The binder covers a surface of the toxin CcdB, from Campylobacterota, made of largely hydrophobic strands bordered by loops and helices. It is a 63-residue minibinder with three helices.

Target sequence: MAQFDVYPNPNESSAALFPYLVDITNPLHDDLKLRVVVPLCSDGAAIRHLNPIFTIEGKAVYLSVMDIAGVPASLLSKAPVANLSEKHSEIIDAIDFLLNGF

Starting binder sequence: QDEISPEEFIAAQKDFLQPIFGDNPELYEEAVEAIEEAVNDPESFERFKRMFKYLIYYYFRRR

Co-folded model of the target and the binder:
């Protein structure tokens, strides 16, 4: 698994709202059994603010940085469906804005 | 610096898990157990704290 890999949400109950999870774990921590993820939220499920929007598998989704969480790596067992490393600046800026307010 | 206790860190992580996993008790409990195991190892706990440091700070200021 690599930083910015996009995984299907393993919880089918929340997948309508959060179809994907983005792994943002710093590579220095790849040996830990926990990952830091941010859900990608479906177009019809949330109010858009300053969250970046991406297209994953032909669907418009947005990065819901407020819902950042730590999850066990074992829950990310499926193959990733995309990688957002080319968008790393947008993702990091959104997280920094959440933490620092600018 | 005030260091967050293992118990406070776990409590924050449980709240962070709610939007994604709160409606699935089996996955939620699996995630909580993994977090508890990671917190029991001091090196893992320090590295985990660093990844969440500012989020934990904002979490407790909101309470």
């Amino acid at each position: 698994m690599a930083q910015f890999d996009v995984y299907p949400n393993p919880n089918e109950s929340s997948a309508a709202l959060f179809p994907y999870l983005v792994d943002i774990t710093n590579p220095l921590h790849d040996d830990l059994k926990l990952r830091v993820v941010v859900p990608l939220c479906s177009d019809g499920a949330a109010i858009r603010h300053l969250n970046p929007i991406f297209t994953i598998e032909g669907k418009a989704v947005y990065l819901s940085v407020m819902d950042i969480a730590g999850v066990p790596a074992s829950l990310l067992s499926k193959a990733p469906v995309a990688n957002l490393s080319e968008k790393h600046s947008e993702i990091i800026d959104a997280i920094d804005f959440l933490l620092n307010g600018f | 610096q005030d260091e967050i206790s293992p118990e406070e860190f776990i409590a924050a992580q449980k709240d962070f898990l709610q939007p994604i996993f709160g409606d699935n008790p089996e996955l939620y409990e699996e995630a909580v157990e993994a977090i508890e195991e990671a917190v029991n190892d001091p090196e893992s706990f320090e590295r985990f704290k660093r990844m969440f440091k500012y989020l934990i700070y904002y979490y407790f200021r909101r309470r």

Every structure and binding outcome described here is a computational prediction, not a measurement. Each round mutates the best design so far and is compared with it.

## Round 1: Position 27

What happens on changing leucine 27 to phenylalanine in the binder's second helix?

Result: Predicted binding stays about the same, and the starting design is kept. Leucine rests against target Asn11, while the larger ring also reaches Pro10 and Leu75. That wider contact brings no clear benefit.

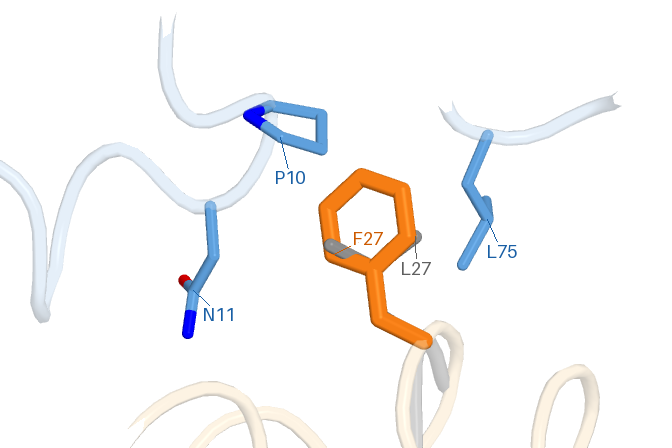
Leucine 27 to phenylalanine, with the old side chain in gray, the new one in orange and target Pro10, Asn11 and Leu75 in blue. Throughout, dashed lines are the polar contacts of just the one model drawn; the description keeps to bonds found in a majority of the models.

## Round 2: Positions 13, 16 and 51

How does the design fare with glutamine 13 to methionine and phenylalanine 16 to glutamine in helix 1, plus methionine 51 to glutamate in helix 3?

Result: Predicted affinity increases, and all three mutations are carried forward. Gln16 keeps the phenylalanine's contact with target Ala69 and adds hydrogen bonds to the backbone of Met66 and Ile68, a job well suited to an amide. Glu51 retains target His29 and Val36 and adds Thr25, while position 13 only grazes the target before and after. The hydrogen bonds are a plausible cause, but no mutation is tested alone.

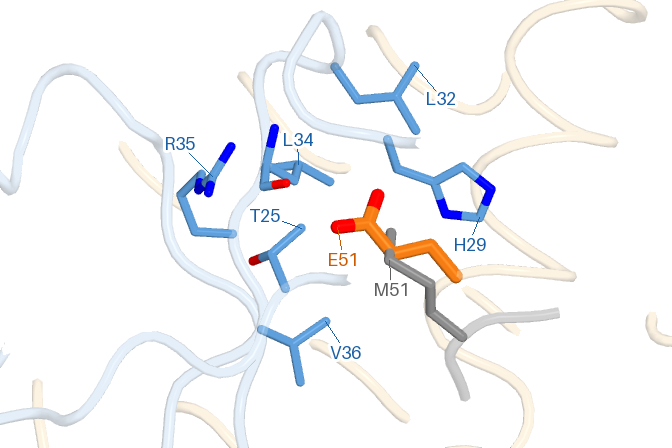
Methionine 51 to glutamate, near target Thr25, His29 and Val36.

## Round 3: Positions 16, 20 and 54

What follows from glutamine 16 to tryptophan and isoleucine 20 to tryptophan in helix 1, with tyrosine 54 to glutamate in helix 3?

Result: Computed binding goes down sharply, so the mutations are dropped. Trp16 spreads over a hydrophobic patch and bonds to the target backbone at Asp67 instead of Met66 and Ile68. Trp20 trades target Leu21 for Phe18, and Glu54 scarcely reaches target Leu99, where tyrosine had rested. The binder also shifts, perhaps to accommodate the bulky rings.

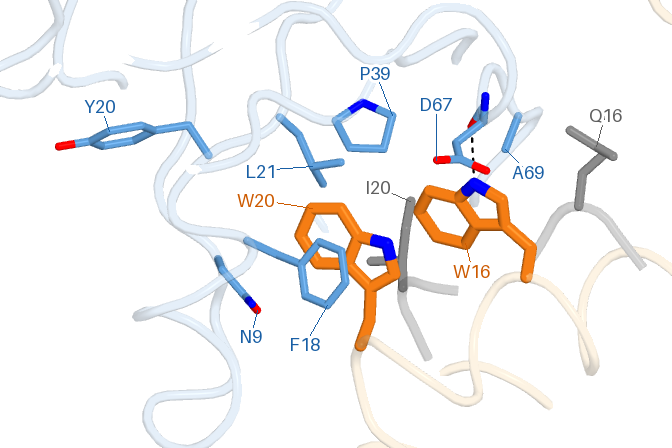
Isoleucine 20 and glutamine 16 to tryptophan, among target Phe18, Leu21, Pro39, Asp67 and Ala69.

## Round 4: Position 27

With the round 2 mutations in place, what does leucine 27 to phenylalanine do?

Result: The variant scores about level with the best design so far and is not adopted. Leucine already touches target Asn11 and Leu75 here, and the ring adds Pro10. A salt bridge also appears between binder Glu37 and target Lys33, without evident gain.

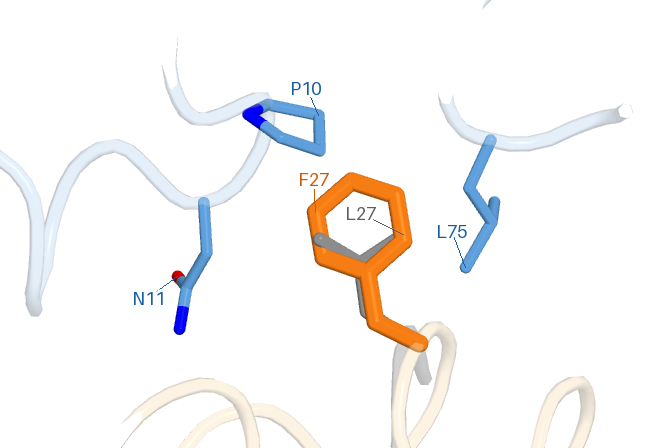
Leucine 27 to phenylalanine, beside target Pro10, Asn11 and Leu75.

## Round 5: Positions 27 and 54

What if leucine 27 to phenylalanine is paired with tyrosine 54 to valine?

Result: The pair is predicted to improve binding, and both are kept. Phe27 again adds target Pro10. Where tyrosine met only target Leu99, the compact, branched valine fits against Ile68, Ile95 and Leu99. Since Phe27 alone changes little, the gain points to valine, at least alongside Phe27, probably because it matches this aliphatic patch.

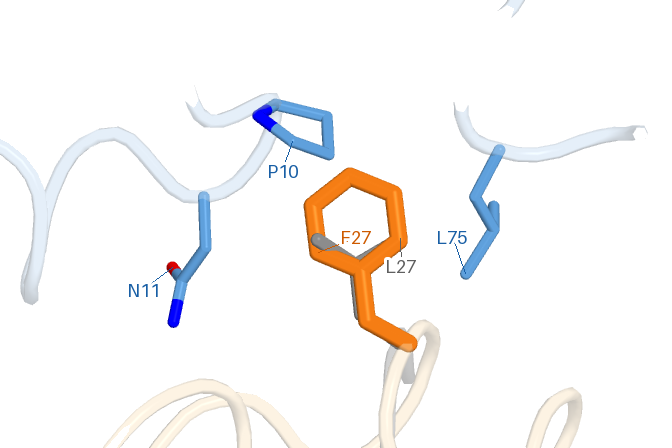
Leucine 27 to phenylalanine, with target Pro10, Asn11 and Leu75.

## Round 6: Positions 47 and 52

In helix 3, what is the effect of arginine 47 to lysine with phenylalanine 52 to tryptophan?

Result: Predicted affinity decreases greatly, and neither is retained. Lysine preserves the salt bridge to target Asp31 but lacks arginine's hydrogen bond to the backbone of target Leu28. Trp52 gains target Ala69 while giving up Leu34 and Arg35. Either the missing guanidinium group or the larger ring could be responsible.

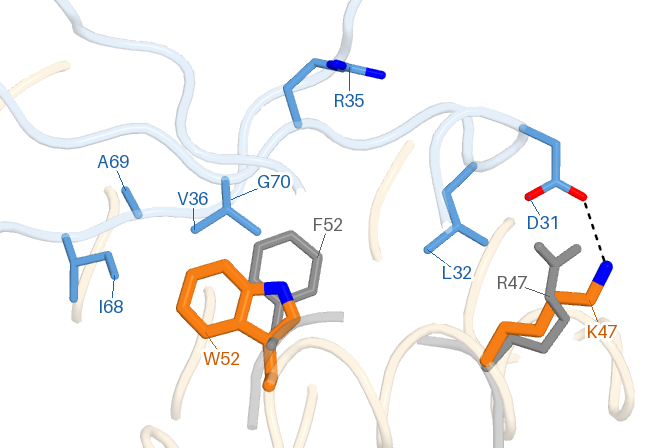
Phenylalanine 52 to tryptophan and arginine 47 to lysine, near target Asp31, Leu32, Arg35, Val36 and Ala69.

## Round 7: Position 53

Does lysine 53 to arginine, in helix 3, make a difference?

Result: It scores below the best design so far, so lysine stays. Lysine has no lasting contact with the target, whereas arginine reaches its Leu99. Among other rearrangements, binder Glu51 gains a hydrogen bond to target His29 but loses Thr25 and Leu32. These mixed changes do not clearly explain the decline.

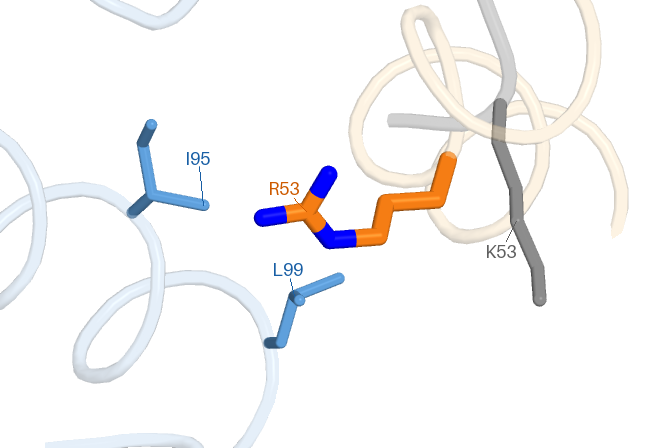
Lysine 53 to arginine, beside target Ile95 and Leu99.

## Round 8: Position 23

What comes of aspartate 23 to threonine, in the loop after helix 1?

Result: Computed binding is essentially unchanged, and aspartate remains. Both residues hydrogen-bond to target Asn11 and Ser13, suggesting that a hydroxyl can stand in for the carboxylate. Neighbouring binder Asn24 loses its hydrogen bond to target Asn11 at no apparent cost.

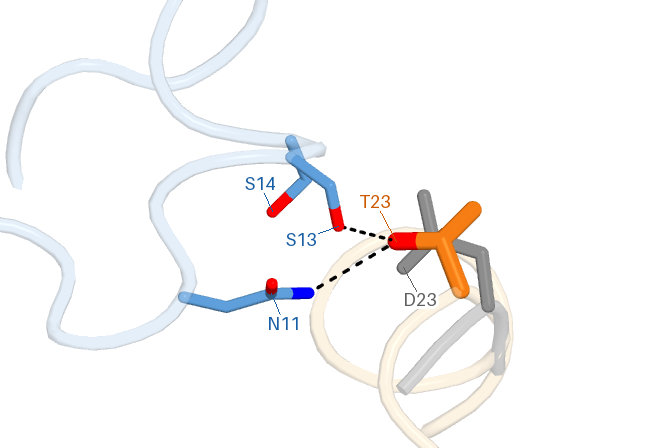
Aspartate 23 to threonine, with target Asn11, Ser13 and Ser14.

## Round 9: Positions 17 and 48

How do leucine 17 to phenylalanine in helix 1 and phenylalanine 48 to serine in helix 3 perform together?

Result: They are predicted to impair binding severely and are discarded. Phe17 settles against target Val71, which leucine only brushed. Ser48, however, hardly reaches target Leu32, where the ring had covered both Leu32 and Leu34. Losing that hydrophobic cover is the likelier cause, though the two mutations are not separated.

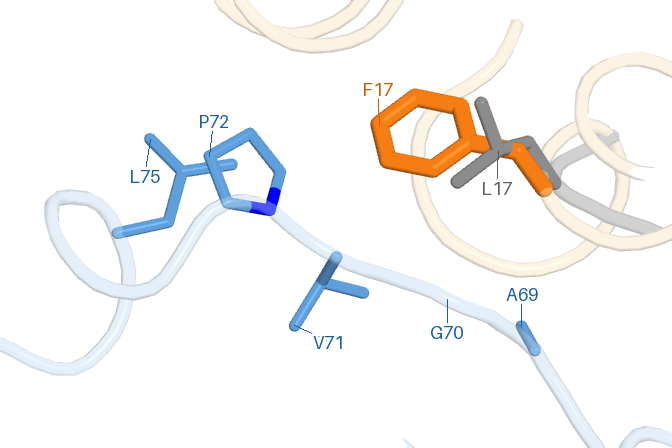
Leucine 17 to phenylalanine, near target Gly70, Val71 and Pro72.

## Round 10: Positions 16, 51 and 54

What happens with glutamine 16 to phenylalanine, glutamate 51 to valine and valine 54 to tyrosine?

Result: The variant scores far below the best design so far and is set aside. Phe16 touches target Ala69, but its ring cannot hydrogen-bond to the backbone as glutamine does. The short Val51 keeps target His29 and loses Thr25, Leu32 and Val36, while Tyr54 keeps target Leu99 and loses Ile68 and Ile95. All three may contribute.

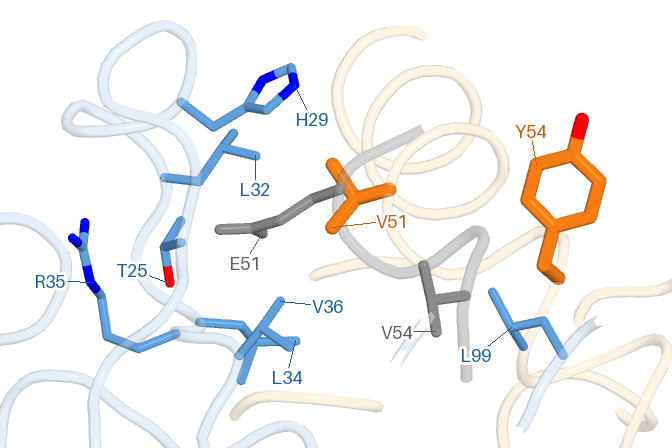
Glutamate 51 to valine and valine 54 to tyrosine, with target Thr25, His29, Val36 and Leu99.

## Round 11: Position 30

How does the design respond to glutamate 30 to phenylalanine in helix 2?

Result: Predicted affinity holds roughly steady, and glutamate is kept. The ring gives up a hydrogen bond to target Ser74, stays against Leu75 and adds Pro72. Polar and hydrophobic contacts seem to trade about evenly here.

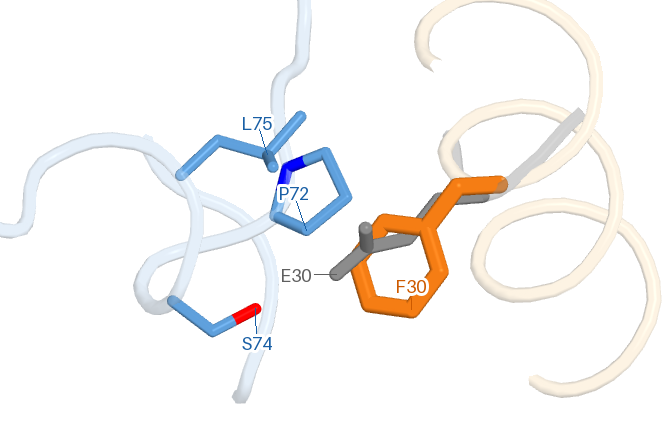
Glutamate 30 to phenylalanine, beside target Pro72, Ser74 and Leu75.

## Round 12: Position 55

What does leucine 55 to methionine do in helix 3?

Result: Computed binding goes down, so leucine stays. Leucine lies against target Ile68 and Ala69, while methionine holds only Ile68. Both side chains are hydrophobic, which suggests that leucine's particular shape matters.

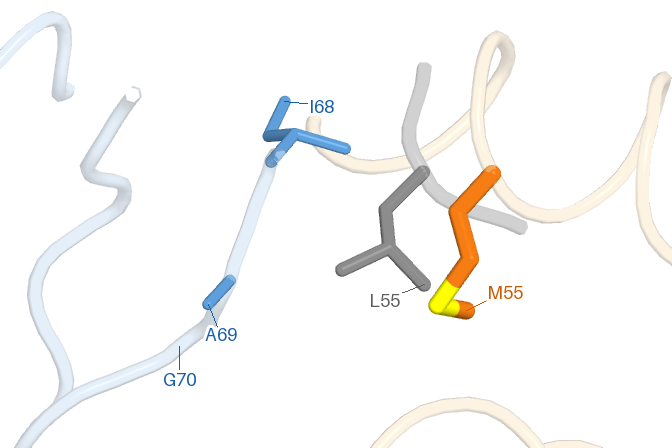
Leucine 55 to methionine, near target Ile68, Ala69 and Gly70.

## Round 13: Position 44

What is the effect of serine 44 to leucine, also in helix 3?

Result: The variant scores above the best design so far and takes its place. Serine makes no consistent contact, and leucine only skims target Leu32. Binder Ala34 and Glu51 even lose touch with target Leu34 and Thr25, respectively, so the contacts do not explain the gain. Leucine's greater tendency to form helices might steady the binder.

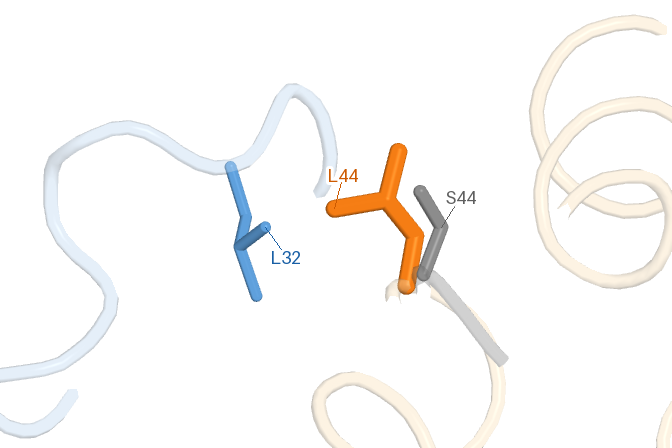
Serine 44 to leucine, beside target Leu32.

## Round 14: Positions 35, 52 and 54

What follows from isoleucine 35 to phenylalanine in helix 2, with phenylalanine 52 to tyrosine and valine 54 to proline in helix 3?

Result: Predicted affinity decreases, and none is carried forward. Phe35 keeps target Leu34 and adds Gly70, and Tyr52 replaces packing against target Arg35 with a hydrogen bond to its backbone. Pro54 loses target Ile68. Proline also lacks a backbone NH and may strain the helix, though its share of the decline is unknown.

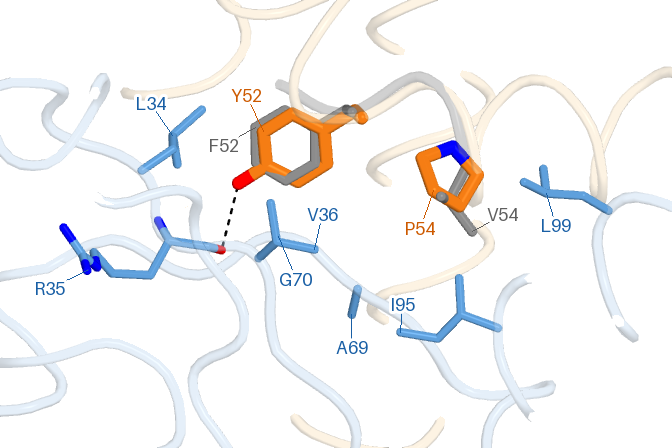
Phenylalanine 52 to tyrosine and valine 54 to proline, with target Arg35, Val36, Ile95 and Leu99.

## Round 15: Position 55

How does leucine 55 to phenylalanine fare?

Result: Computed binding goes down steeply, and leucine is retained. Like methionine, the ring keeps target Ile68 and loses Ala69. Nearby, binder Phe52 comes away from target Leu34 and Arg35, and binder Arg47 swaps its hydrogen bond from target Leu28 to His29. The rigid ring may disturb how helix 3 sits.

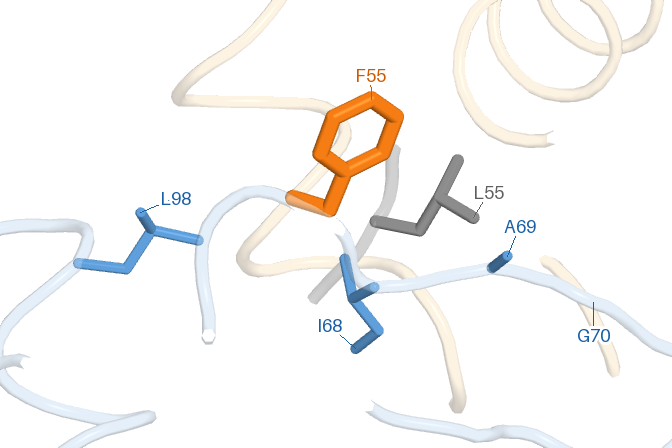
Leucine 55 to phenylalanine, near target Ile68, Ala69, Gly70 and Leu98.

## Round 16: Positions 16 and 34

What comes of glutamine 16 to tyrosine in helix 1 with alanine 34 to tryptophan in helix 2?

Result: The pair scores far below the best design so far and is dropped. Beforehand, Gln16 bonds to the target backbone at Met66 and Ile68, and Ala34 sits against target Pro72. The variant cannot be placed reliably on the target, so there are no new contacts to interpret.

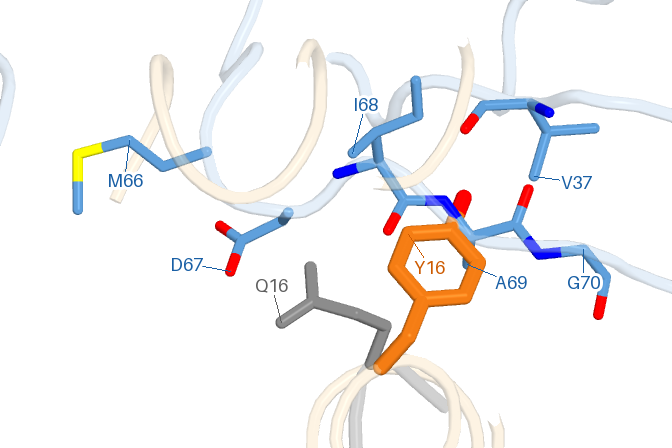
Glutamine 16 to tyrosine, with the variant laid onto the earlier design's pose near target Met66, Ile68 and Ala69.

## Round 17: Position 34

What does alanine 34 to tryptophan do alone?

Result: It is predicted to impair binding greatly, so alanine stays. Tryptophan keeps target Pro72 and adds Lys33 and Leu34, yet binder Gln16 loses its hydrogen bonds to the target backbone and binder Val54 loses target Ile68. Bulk here appears to unsettle distant parts of the interface. This could account for round 16, leaving the effect of Tyr16 unresolved.

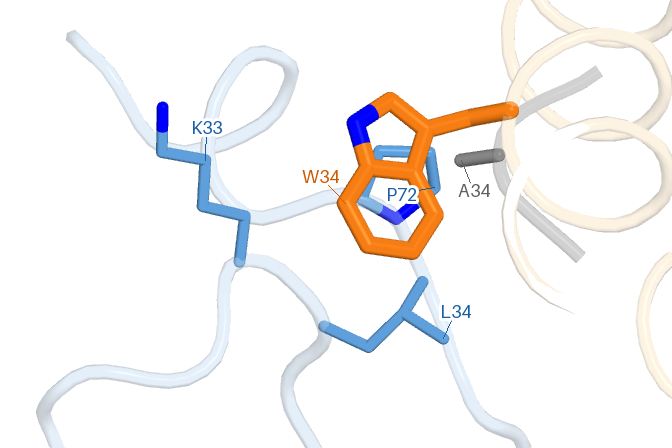
Alanine 34 to tryptophan, beside target Lys33, Leu34 and Pro72.

## The best design overall

The round 13 design scores far above the start, and its interface is predicted with confidence. It carries glutamine 13 to methionine, phenylalanine 16 to glutamine, leucine 27 to phenylalanine, serine 44 to leucine, methionine 51 to glutamate and tyrosine 54 to valine.

Final binder sequence: QDEISPEEFIAAMKDQLQPIFGDNPEFYEEAVEAIEEAVNDPELFERFKREFKVLIYYYFRRR

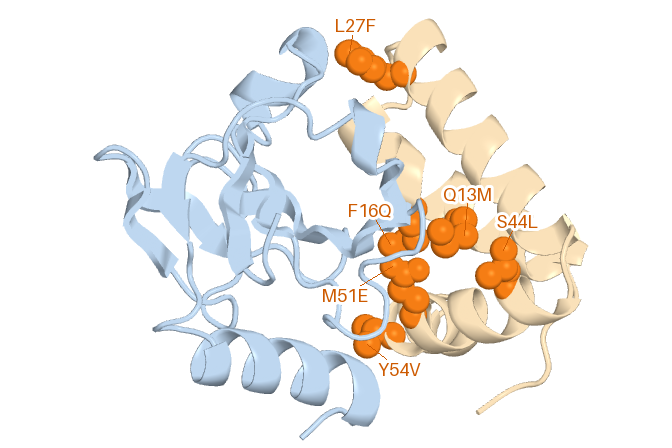
The whole final complex, with the target in pale blue, the binder in pale orange and the side chains that differ from the start as orange spheres.

## What this target wants from a binder

In helix 3, the predictions favor closely fitted hydrophobic side chains: valine at 54 against target Ile68, Ile95 and Leu99, and leucine at 55 against target Ile68 and Ala69. Leucine at 44 and lysine at 53 are preferred for less clear reasons. On evidence from combined mutations only, the predictions also favor phenylalanines at 48 and 52 around target Leu34, arginine at 47 by target Leu28 and Asp31, and glutamate at 51 by target His29.

In helix 1, the best-scoring designs use glutamine at 16 to hydrogen-bond to the target backbone, although it is never tested alone. Binder Pro19, Ile20 and Phe21 supply hydrophobic packing nearby. Positions 23, 27 and 30 tolerate the alternatives tried.

The predictions argue against tryptophan in place of the small Ala34 and against methionine or phenylalanine at 55. Less certainly, they disfavor aromatics at 16, serine at 48 and proline at 54. Overall, they favor side chains that fit while preserving the rest of the interface over ones that simply touch more of the target.